# Minibinder design against ribonuclease VapC

The target is the ribonuclease VapC from Methylocystis, possibly a single domain of the protein. Its binding site is a mostly helical surface that mixes hydrophobic and charged side chains.

Target sequence: MRYMLDTNICAAVIKRREKRVLGRFDAEAGRMCVSTITLSEILFGAEKKASPALDAAVRDLAACIGVVAYDEAAASHYGQLRAELERLGATLGANDLFIAAHARSLGLILVTDDAAFERVPGLRVENWLRE

Starting 88-residue minibinder: DNPYNEFTDMLMRHLFKSADIVVKEGERKDGKITLTANGTATLKSGQVVTASGTMEAIDDPANTKEMMKVHRGETFRALKRAKDKAEQ

Predicted complex (target, then binder):
């Protein structure tokens, strides 16, 4: 296990529109997961769209790459990270902060297209939509 | 074309050496249609796993098409569970 995919990256994989993302997704088989926080966001998107096919695609992705539960270790990193970011005068969205803390607690590389995550201390970040 | 069918096909190549899932329309009765799915996958180890299932859907062309995709995904997930059990 090496990579945690964020919500936007998962959406890009499901839609199969981004050649670069699909290439990395294929190359990193067996090394990827998503947080239960990300799964919650994607399932909400499927419910909002009222699309059984999209819901099935989300569940297929989750079955393929794996889902990691947000746990006590992630919560400890969340508290530390939130305090660190406040001291640095940096901010993240609420769910983004949970995801960053989760990836950091597991020592995983967070895959995202949001440069805001680059400000997170002790978190490695890659953008599979761009080089 | 349906991007979710292509997505499931991509995931099958990700997990299996080869795989095939066939979903067929079956019995129509009382405004409903039966959908039957059969999946076969060869693991990278060479072992073969299978999954099958049946579901009912409202017998309306647009809904039936949608539910065939849903049933395909269910069968894919069943193949994944069979893979996990075989590799324990």
């Amino acid at each position: 296990m090496r990579y945690m995919l964020d919500t936007n990256i998962c959406a890009a994989v499901i839609k199969r529109r981004e050649k670069r993302v699909l290439g990395r997704f294929d190359a990193e088989a067996g090394r990827m997961c998503v947080s239960t926080i990300t799964l919650s966001e994607i399932l909400f998107g499927a419910e909002k769209k009222a699309s059984p096919a999209l819901d099935a695609a989300v569940r297929d992705l989750a079955a393929c790459i794996g889902v990691v539960a947000y746990d006590e270790a992630a919560a400890s990193h969340y508290g530390q990270l939130r305090a660190e970011l406040e001291r640095l005068g940096a901010t993240l969205g609420a769910n983004d902060l949970f995801i960053a803390a989760h990836a950091r607690s597991l020592g995983l590389i967070l895959v995202t297209d949001d440069a805001a995550f680059e400000r997170v201390p002790g978190l490695r970040v890659e953008n599979w939509l761009r080089e | 074309d349906n991007p979710y069918n292509e997505f499931t096909d991509m995931l099958m190549r990700h997990l299996f050496k080869s795989a095939d899932i066939v979903v067929k329309e079956g019995e129509r009765k009382d405004g409903k249609i039966t959908l039957t799915a059969n999946g076969t996958a060869t693991l990278k180890s060479g072992q073969v796993v299978t999954a099958s299932g049946t579901m009912e859907a409202i017998d309306d062309p647009a809904n039936t098409k949608e539910m065939m995709k849903v049933h395909r995904g269910e069968t894919f997930r069943a193949l994944k569970r069979a893979k996990d059990k075989a590799e324990q």

The site includes the target's nonpolar V13, I14, L22, F25, P52, A53, A57, L61 and C64, along with its charged R16, D26 and D60. The binder meets it with two helices. All structures and binding outcomes here are computational predictions, not measurements.

Each variant is compared with the parent sequence, meaning the best design up to that point. Substitutions are always in the binder, and target residues are identified as such.

## 1. L15Y/E66D

L15Y/E66D greatly reduces predicted binding. In the parent, L15 lies against target C64, while E66 contacts target P52 and hydrogen-bonds to the backbone of target A53. The variant cannot be placed reliably, so crowding by tyrosine and the shorter reach of aspartate are only possible explanations.

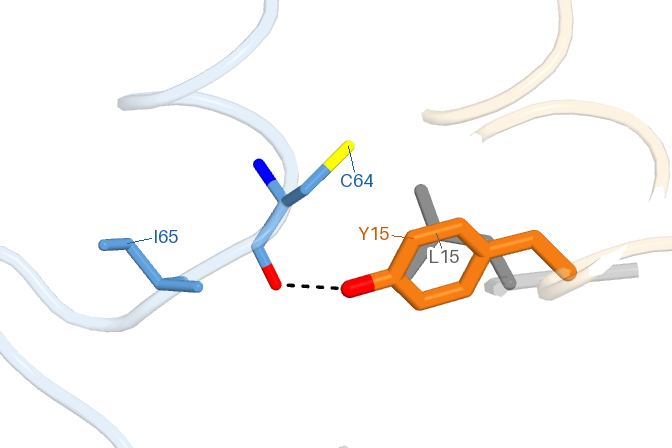
L15Y near target C64 and I65, with the old side chain in gray, the new one in orange and target residues in blue. Throughout, dashed lines are the polar contacts of just the one model drawn; only those that persist from model to model count as bonds in the text.

## 2. F7L/H14Q

F7L/H14Q is predicted to bind more tightly and becomes the parent sequence. Q14 keeps the histidine's contacts with target F25, A29 and C64 and adds a hydrogen bond to the backbone of target F25. L7 touches less than phenylalanine did, retaining target I14 and A57. The new hydrogen bond may explain the gain, but neither substitution is tested alone.

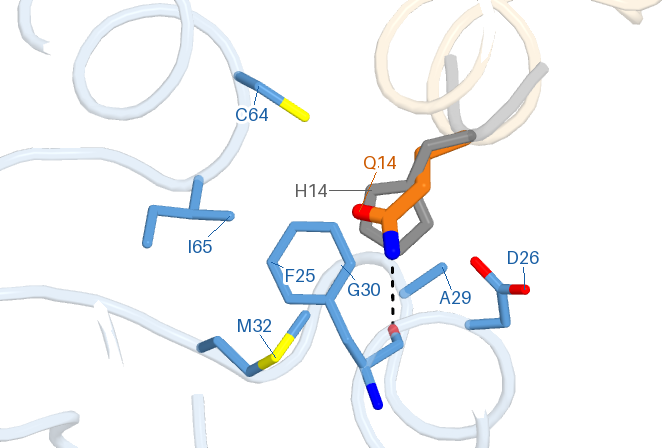
H14Q beside target F25, D26, A29 and C64.

## 3. L7R/L11F/E66R

With L7R/L11F/E66R, the modelled interaction gets much weaker. R66 loses the glutamate's hydrogen bonds to target S51 and A53, and R77 loses its bond to the backbone of target A56. R7 and F11 keep their predecessors' contacts, but R7 brings a positive charge up to target R16, which is probably unfavorable. A new salt bridge from binder R13 to target D26 does not compensate.

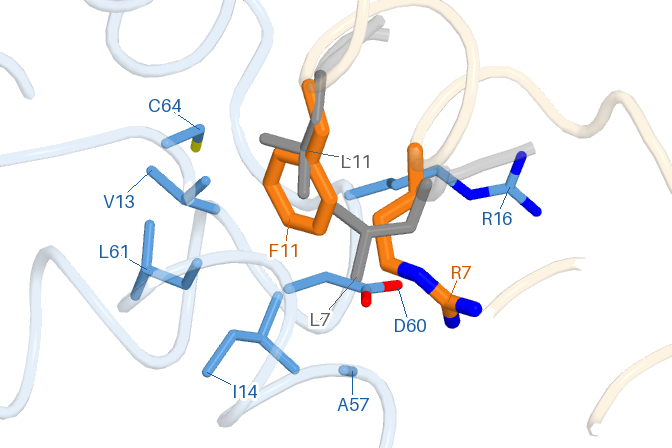
L11F and L7R among target V13, I14, R16, D60 and L61.

## 4. L7N/L11N

Predicted binding falls sharply with L7N/L11N. N7 leaves target I14 and A57, and N11 gives up target F25, D60 and L61, keeping only C64. Asparagine is close to leucine in size but polar, which suggests that this patch needs hydrophobic partners.

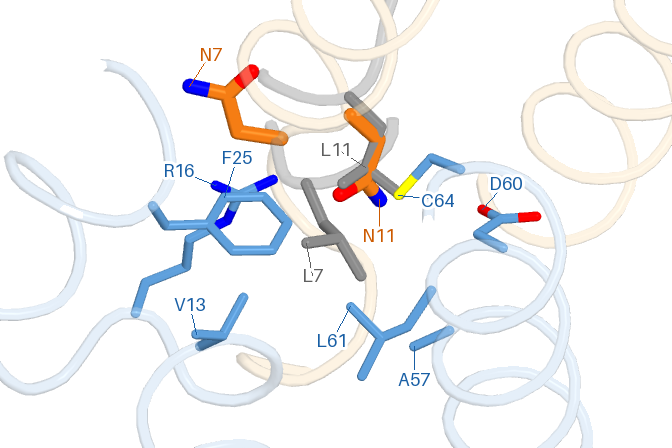
L11N and L7N facing target R16, F25, A57, L61 and C64.

## 5. E6I/R77Y

E6I/R77Y is predicted to bind far more weakly. The parent has salt bridges from E6 to target R16 and from R77 to target D60, and neither new side chain carries a charge. Losing both pairs is a plausible cause, although the modelled complex is too uncertain to show new contacts.

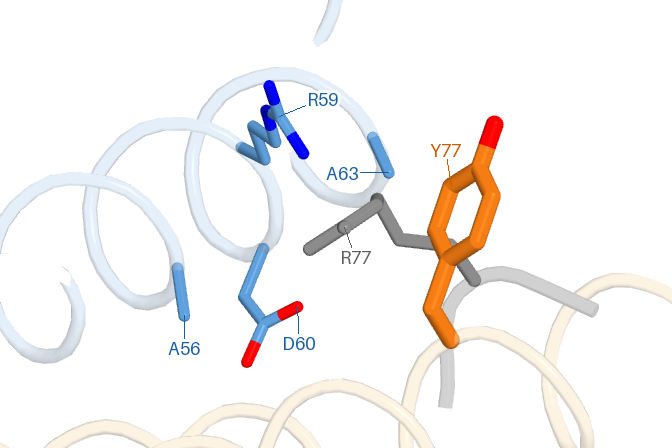
R77Y near target A56, R59, D60 and A63.

## 6. Y4T/G73S

Y4T/G73S improves predicted binding, and both substitutions are carried forward. Y4 has no consistent target contact in the parent, whereas the smaller T4 rests against target A53 and A57. S73 supplies a hydroxyl that hydrogen-bonds to target D60, which glycine only grazed. Elsewhere, Q14 gains a hydrogen bond to target D26 and K80 gains one to the backbone of target A63, so the benefit may involve a small shift across the interface.

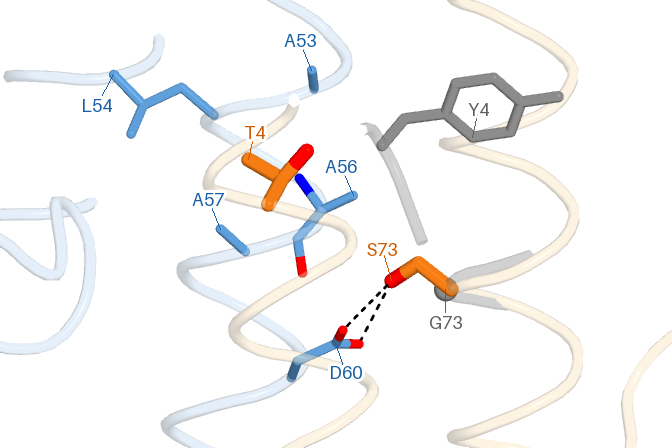
Y4T and G73S near target A53, A57 and D60, with the old binder overlaid on the new pose.

## 7. L11A/R77Q/K80M

L11A/R77Q/K80M makes the modelled interaction much weaker. A11 no longer reaches target F25. Q77 hydrogen-bonds to target D60 but lacks the arginine's salt bridge and its contacts with target A56, R59 and A63. M80 touches target A63 without the lysine's backbone hydrogen bond. Any of these losses could contribute.

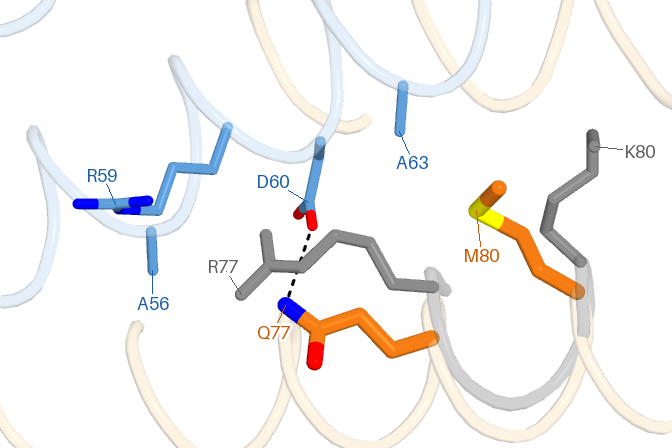
R77Q and K80M alongside target A56, R59, D60 and A63.

## 8. V70F/R77H

For V70F/R77H, predicted binding is greatly reduced. No dependable arrangement of the complex emerges. Histidine is shorter than arginine and mostly neutral, so it is unlikely to reproduce the salt bridge to target D60. Phenylalanine may also be too bulky where V70 meets target P52.

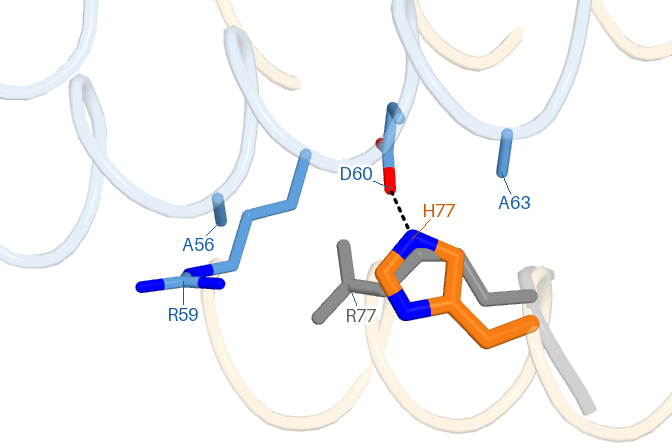
R77H with target A56, R59, D60 and A63.

## 9. M10F/L11M

M10F/L11M is expected to bind much more weakly. F10 keeps target L22 and F25 and also touches target D26, while M11 keeps target F25 and C64 and exchanges D60 for L61. On the second helix, F76 leaves target C64 and R77 lies less closely against target D60. Both substitutions remain hydrophobic, and these modest changes do not readily explain so large a drop.

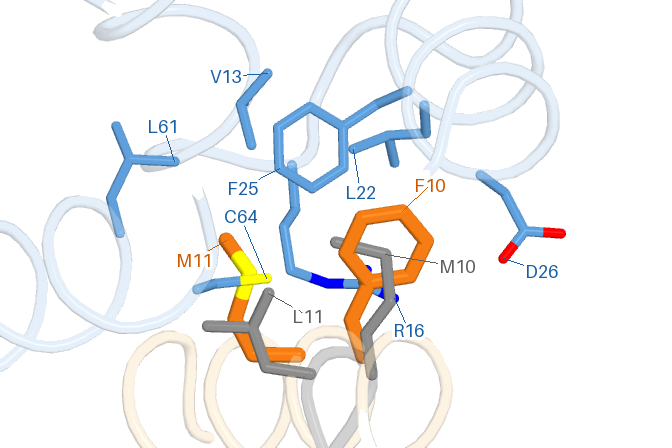
L11M and M10F among target L22, F25, D26, L61 and C64.

## 10. P3D/V22T/K69M

The modelled interaction gets stronger with P3D/V22T/K69M, which becomes the parent sequence. D3 only brushes target K15, M69 only brushes target A53, and T22 sits in a binder strand with no consistent target contact. L11 regains target L61, while F76 loses target C64. An acidic residue near the target's K15 and R16 might help, but the contacts give no clear explanation.

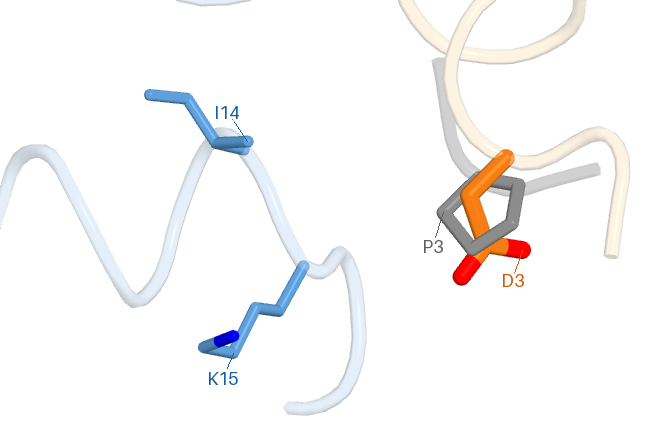
P3D next to target I14 and K15.

## 11. E6D/L11I

E6D/L11I reduces predicted binding. The shorter D6 keeps its charge but loses the salt bridge to target R16. I11 retains target D60 and C64 but not F25 or L61, perhaps because isoleucine branches closer to the backbone than leucine. Binder L15 also loses target C64.

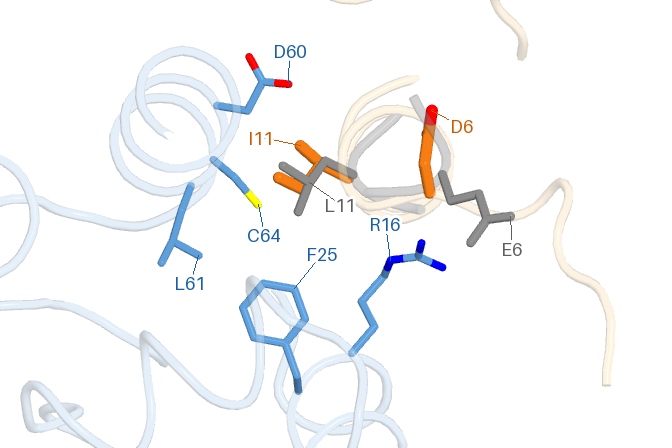
L11I and E6D near target R16, F25, D60, L61 and C64.

## 12. E6T/L11I

E6T/L11I is also predicted to bind more weakly. Neutral T6 cannot form the salt bridge to target R16, and I11 again misses target F25 and L61. The repeated pattern suggests that leucine's shape matters, but both isoleucine variants also lose the salt bridge, so the effects cannot be separated.

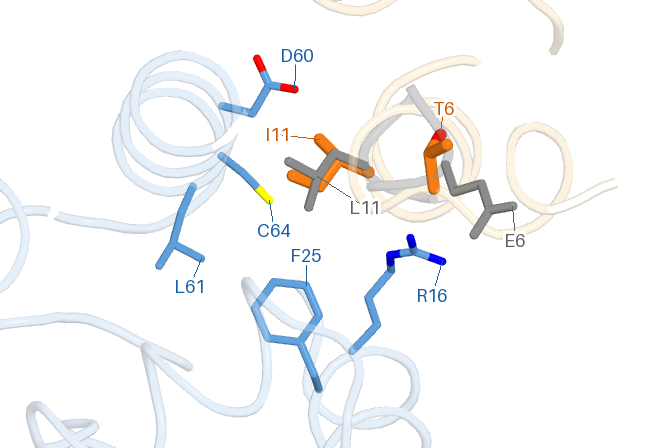
L11I and E6T near target R16, F25, D60, L61 and C64.

## 13. V70L/S73R

V70L/S73R causes a large drop in predicted binding. L70 loses the valine's contact with target P52. R73 does not replace the serine's hydrogen bond to target D60 despite its complementary charge, and T8 loses its bond to that residue too. The larger side chains may disturb how the helices sit. New salt bridges from D3 to target R16 and from R13 to target D26 do not offset the losses.

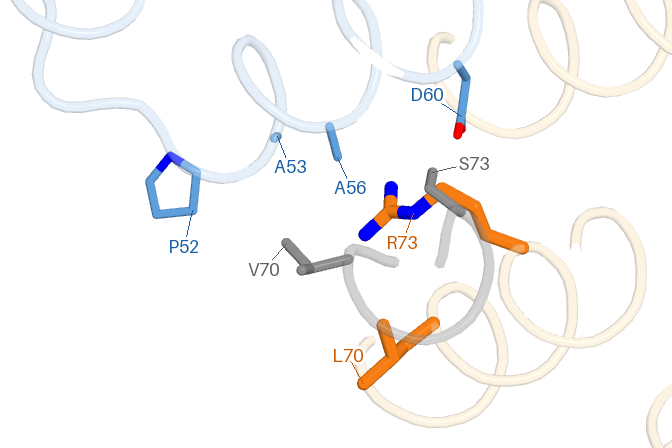
S73R and V70L opposite target P52, A53, A56 and D60.

## 14. E6Q/F76Q

With E6Q/F76Q, the design is predicted to bind far more weakly. Q6 removes the charge that pairs with target R16, and Q76 removes the ring lying against target D60. Either could matter, but the binder's position is too uncertain to tell.

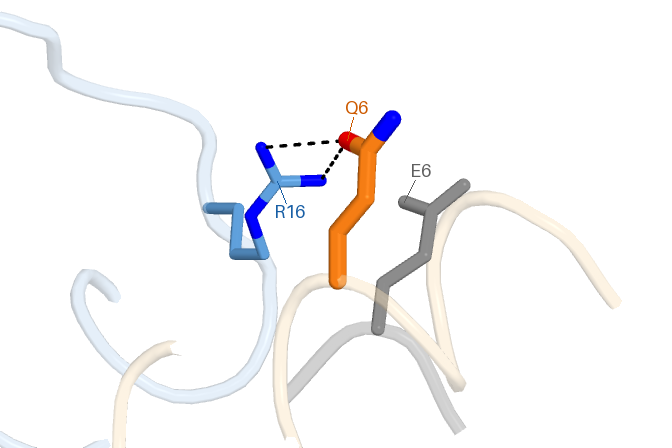
E6Q beside target R16.

## 15. T8R/M10K

T8R/M10K weakens the modelled interaction. R8 only skims target D60, where threonine made a hydrogen bond. K10 keeps target F25 and forms a salt bridge to target D26, but loses target L22. E66 also comes away from target A53. The new charge pair appears to be worth less than the contacts given up.

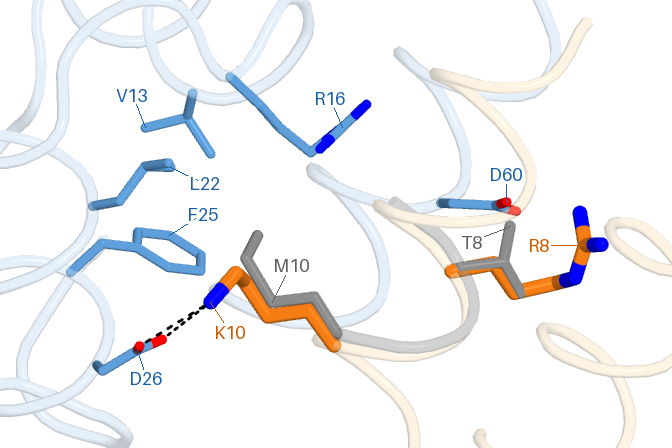
M10K and T8R among target L22, F25, D26 and D60.

## 16. E6D/T8R

Predicted binding is reduced by E6D/T8R. Here R8 does form a salt bridge to target D60, while D6 touches target R16 without one. T4 and E66 both lose their hydrogen bonds to the backbone of target A53. E66 detaches from that residue in both T8R variants, suggesting that the long arginine shifts the binder.

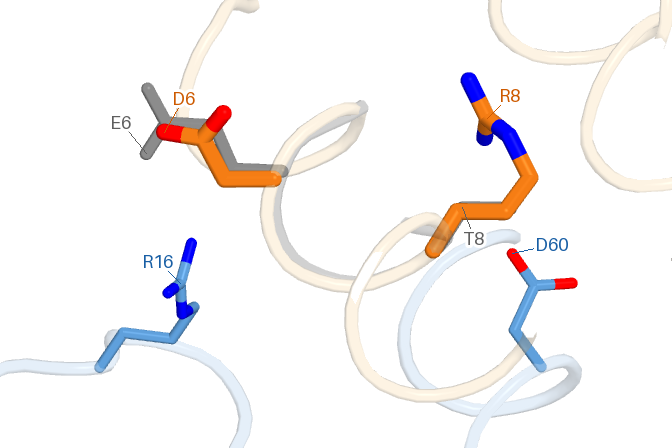
E6D and T8R with target R16 and D60.

## 17. L7Y/S73G/A82K

L7Y/S73G/A82K is predicted to bind much more weakly. The model gives no trustworthy placement, so the reasons are tentative. Tyrosine brings a polar hydroxyl to where L7 meets target V13, I14, R16 and A57, and glycine cannot make the serine's hydrogen bond to target D60. A82 has no consistent target contact in the parent.

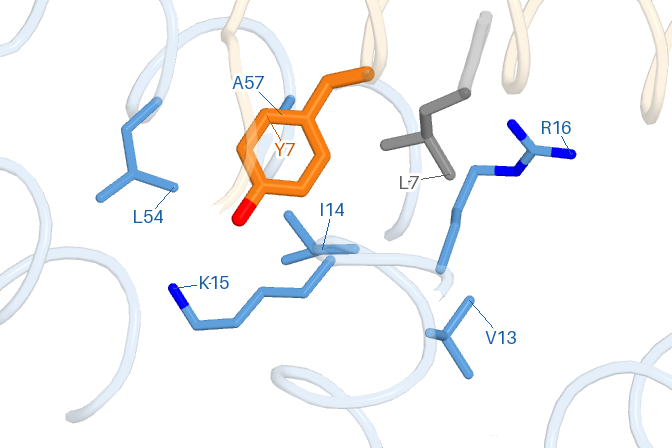
L7Y near target V13, I14, R16 and A57, with the variant overlaid on the parent's pose.

## 18. T8P/M67Q/K80Q

The modelled interaction gets far weaker with T8P/M67Q/K80Q. P8 loses the hydrogen bond to target D60 and, lacking a backbone NH, may distort the first helix. Q67 loses the methionine's contact with target P52, while position 80 is marginal both before and after. T4 and E66 also lose their bonds to target A53.

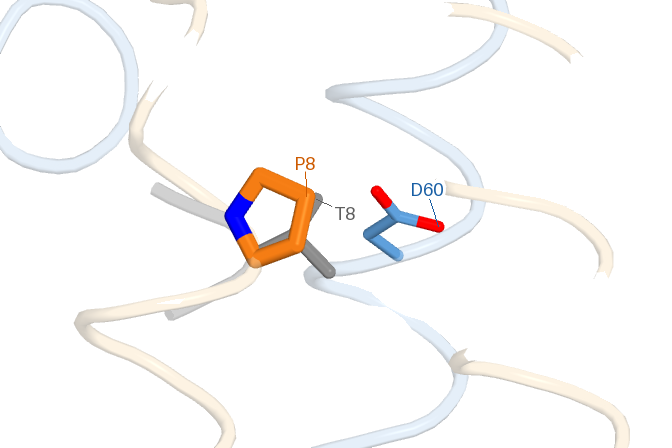
T8P beside target D60.

## Best design

The best design is variant 10, which is predicted to bind far more tightly than the starting sequence. It carries P3D/Y4T/F7L/H14Q/V22T/K69M/G73S, and its interface is modelled with confidence.

Final sequence: DNDTNELTDMLMRQLFKSADITVKEGERKDGKITLTANGTATLKSGQVVTASGTMEAIDDPANTKEMMMVHRSETFRALKRAKDKAEQ

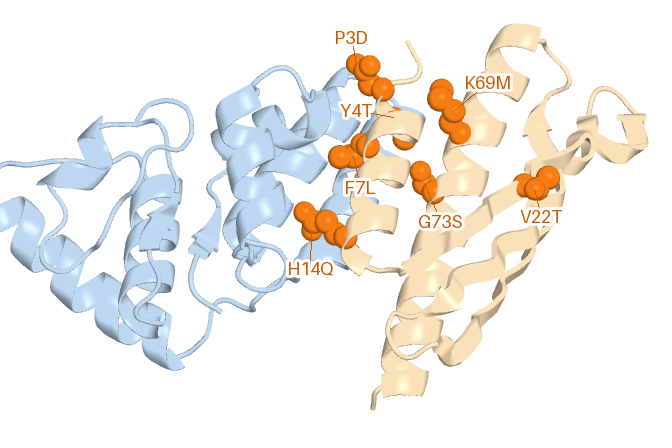
The final complex, with the target in pale blue, the binder in pale orange and side chains that differ from the start as orange spheres.

## What this target wants from a binder

Every variant combines substitutions, so preferences at single positions are inferences.

On the first helix, the predictions favor a hydrophobic face: L7 against target V13, I14 and A57, M10 against target L22 and F25, L11 against target F25, L61 and C64, and L15 against target C64. On the second helix, nonpolar M67 and V70 cover target P52.

They also favor polar side chains of suitable length. Target D60 takes hydrogen bonds from the small T8 and S73 and a salt bridge from R77, with F76 alongside. Target R16 pairs with glutamate at binder position 6, but not with the shorter aspartate. The target's backbone provides further anchors, at A53 for binder T4 and E66 and at F25 for binder Q14.

The predictions disfavor variants that replace L11 or R77, shorten or neutralize E6, alter E66, or put a polar or charged group at position 7. The same holds for larger residues at 70, arginine at 8 or 73, and proline at 8. An added salt bridge does not improve predicted binding when existing packing and hydrogen bonds are lost along with it.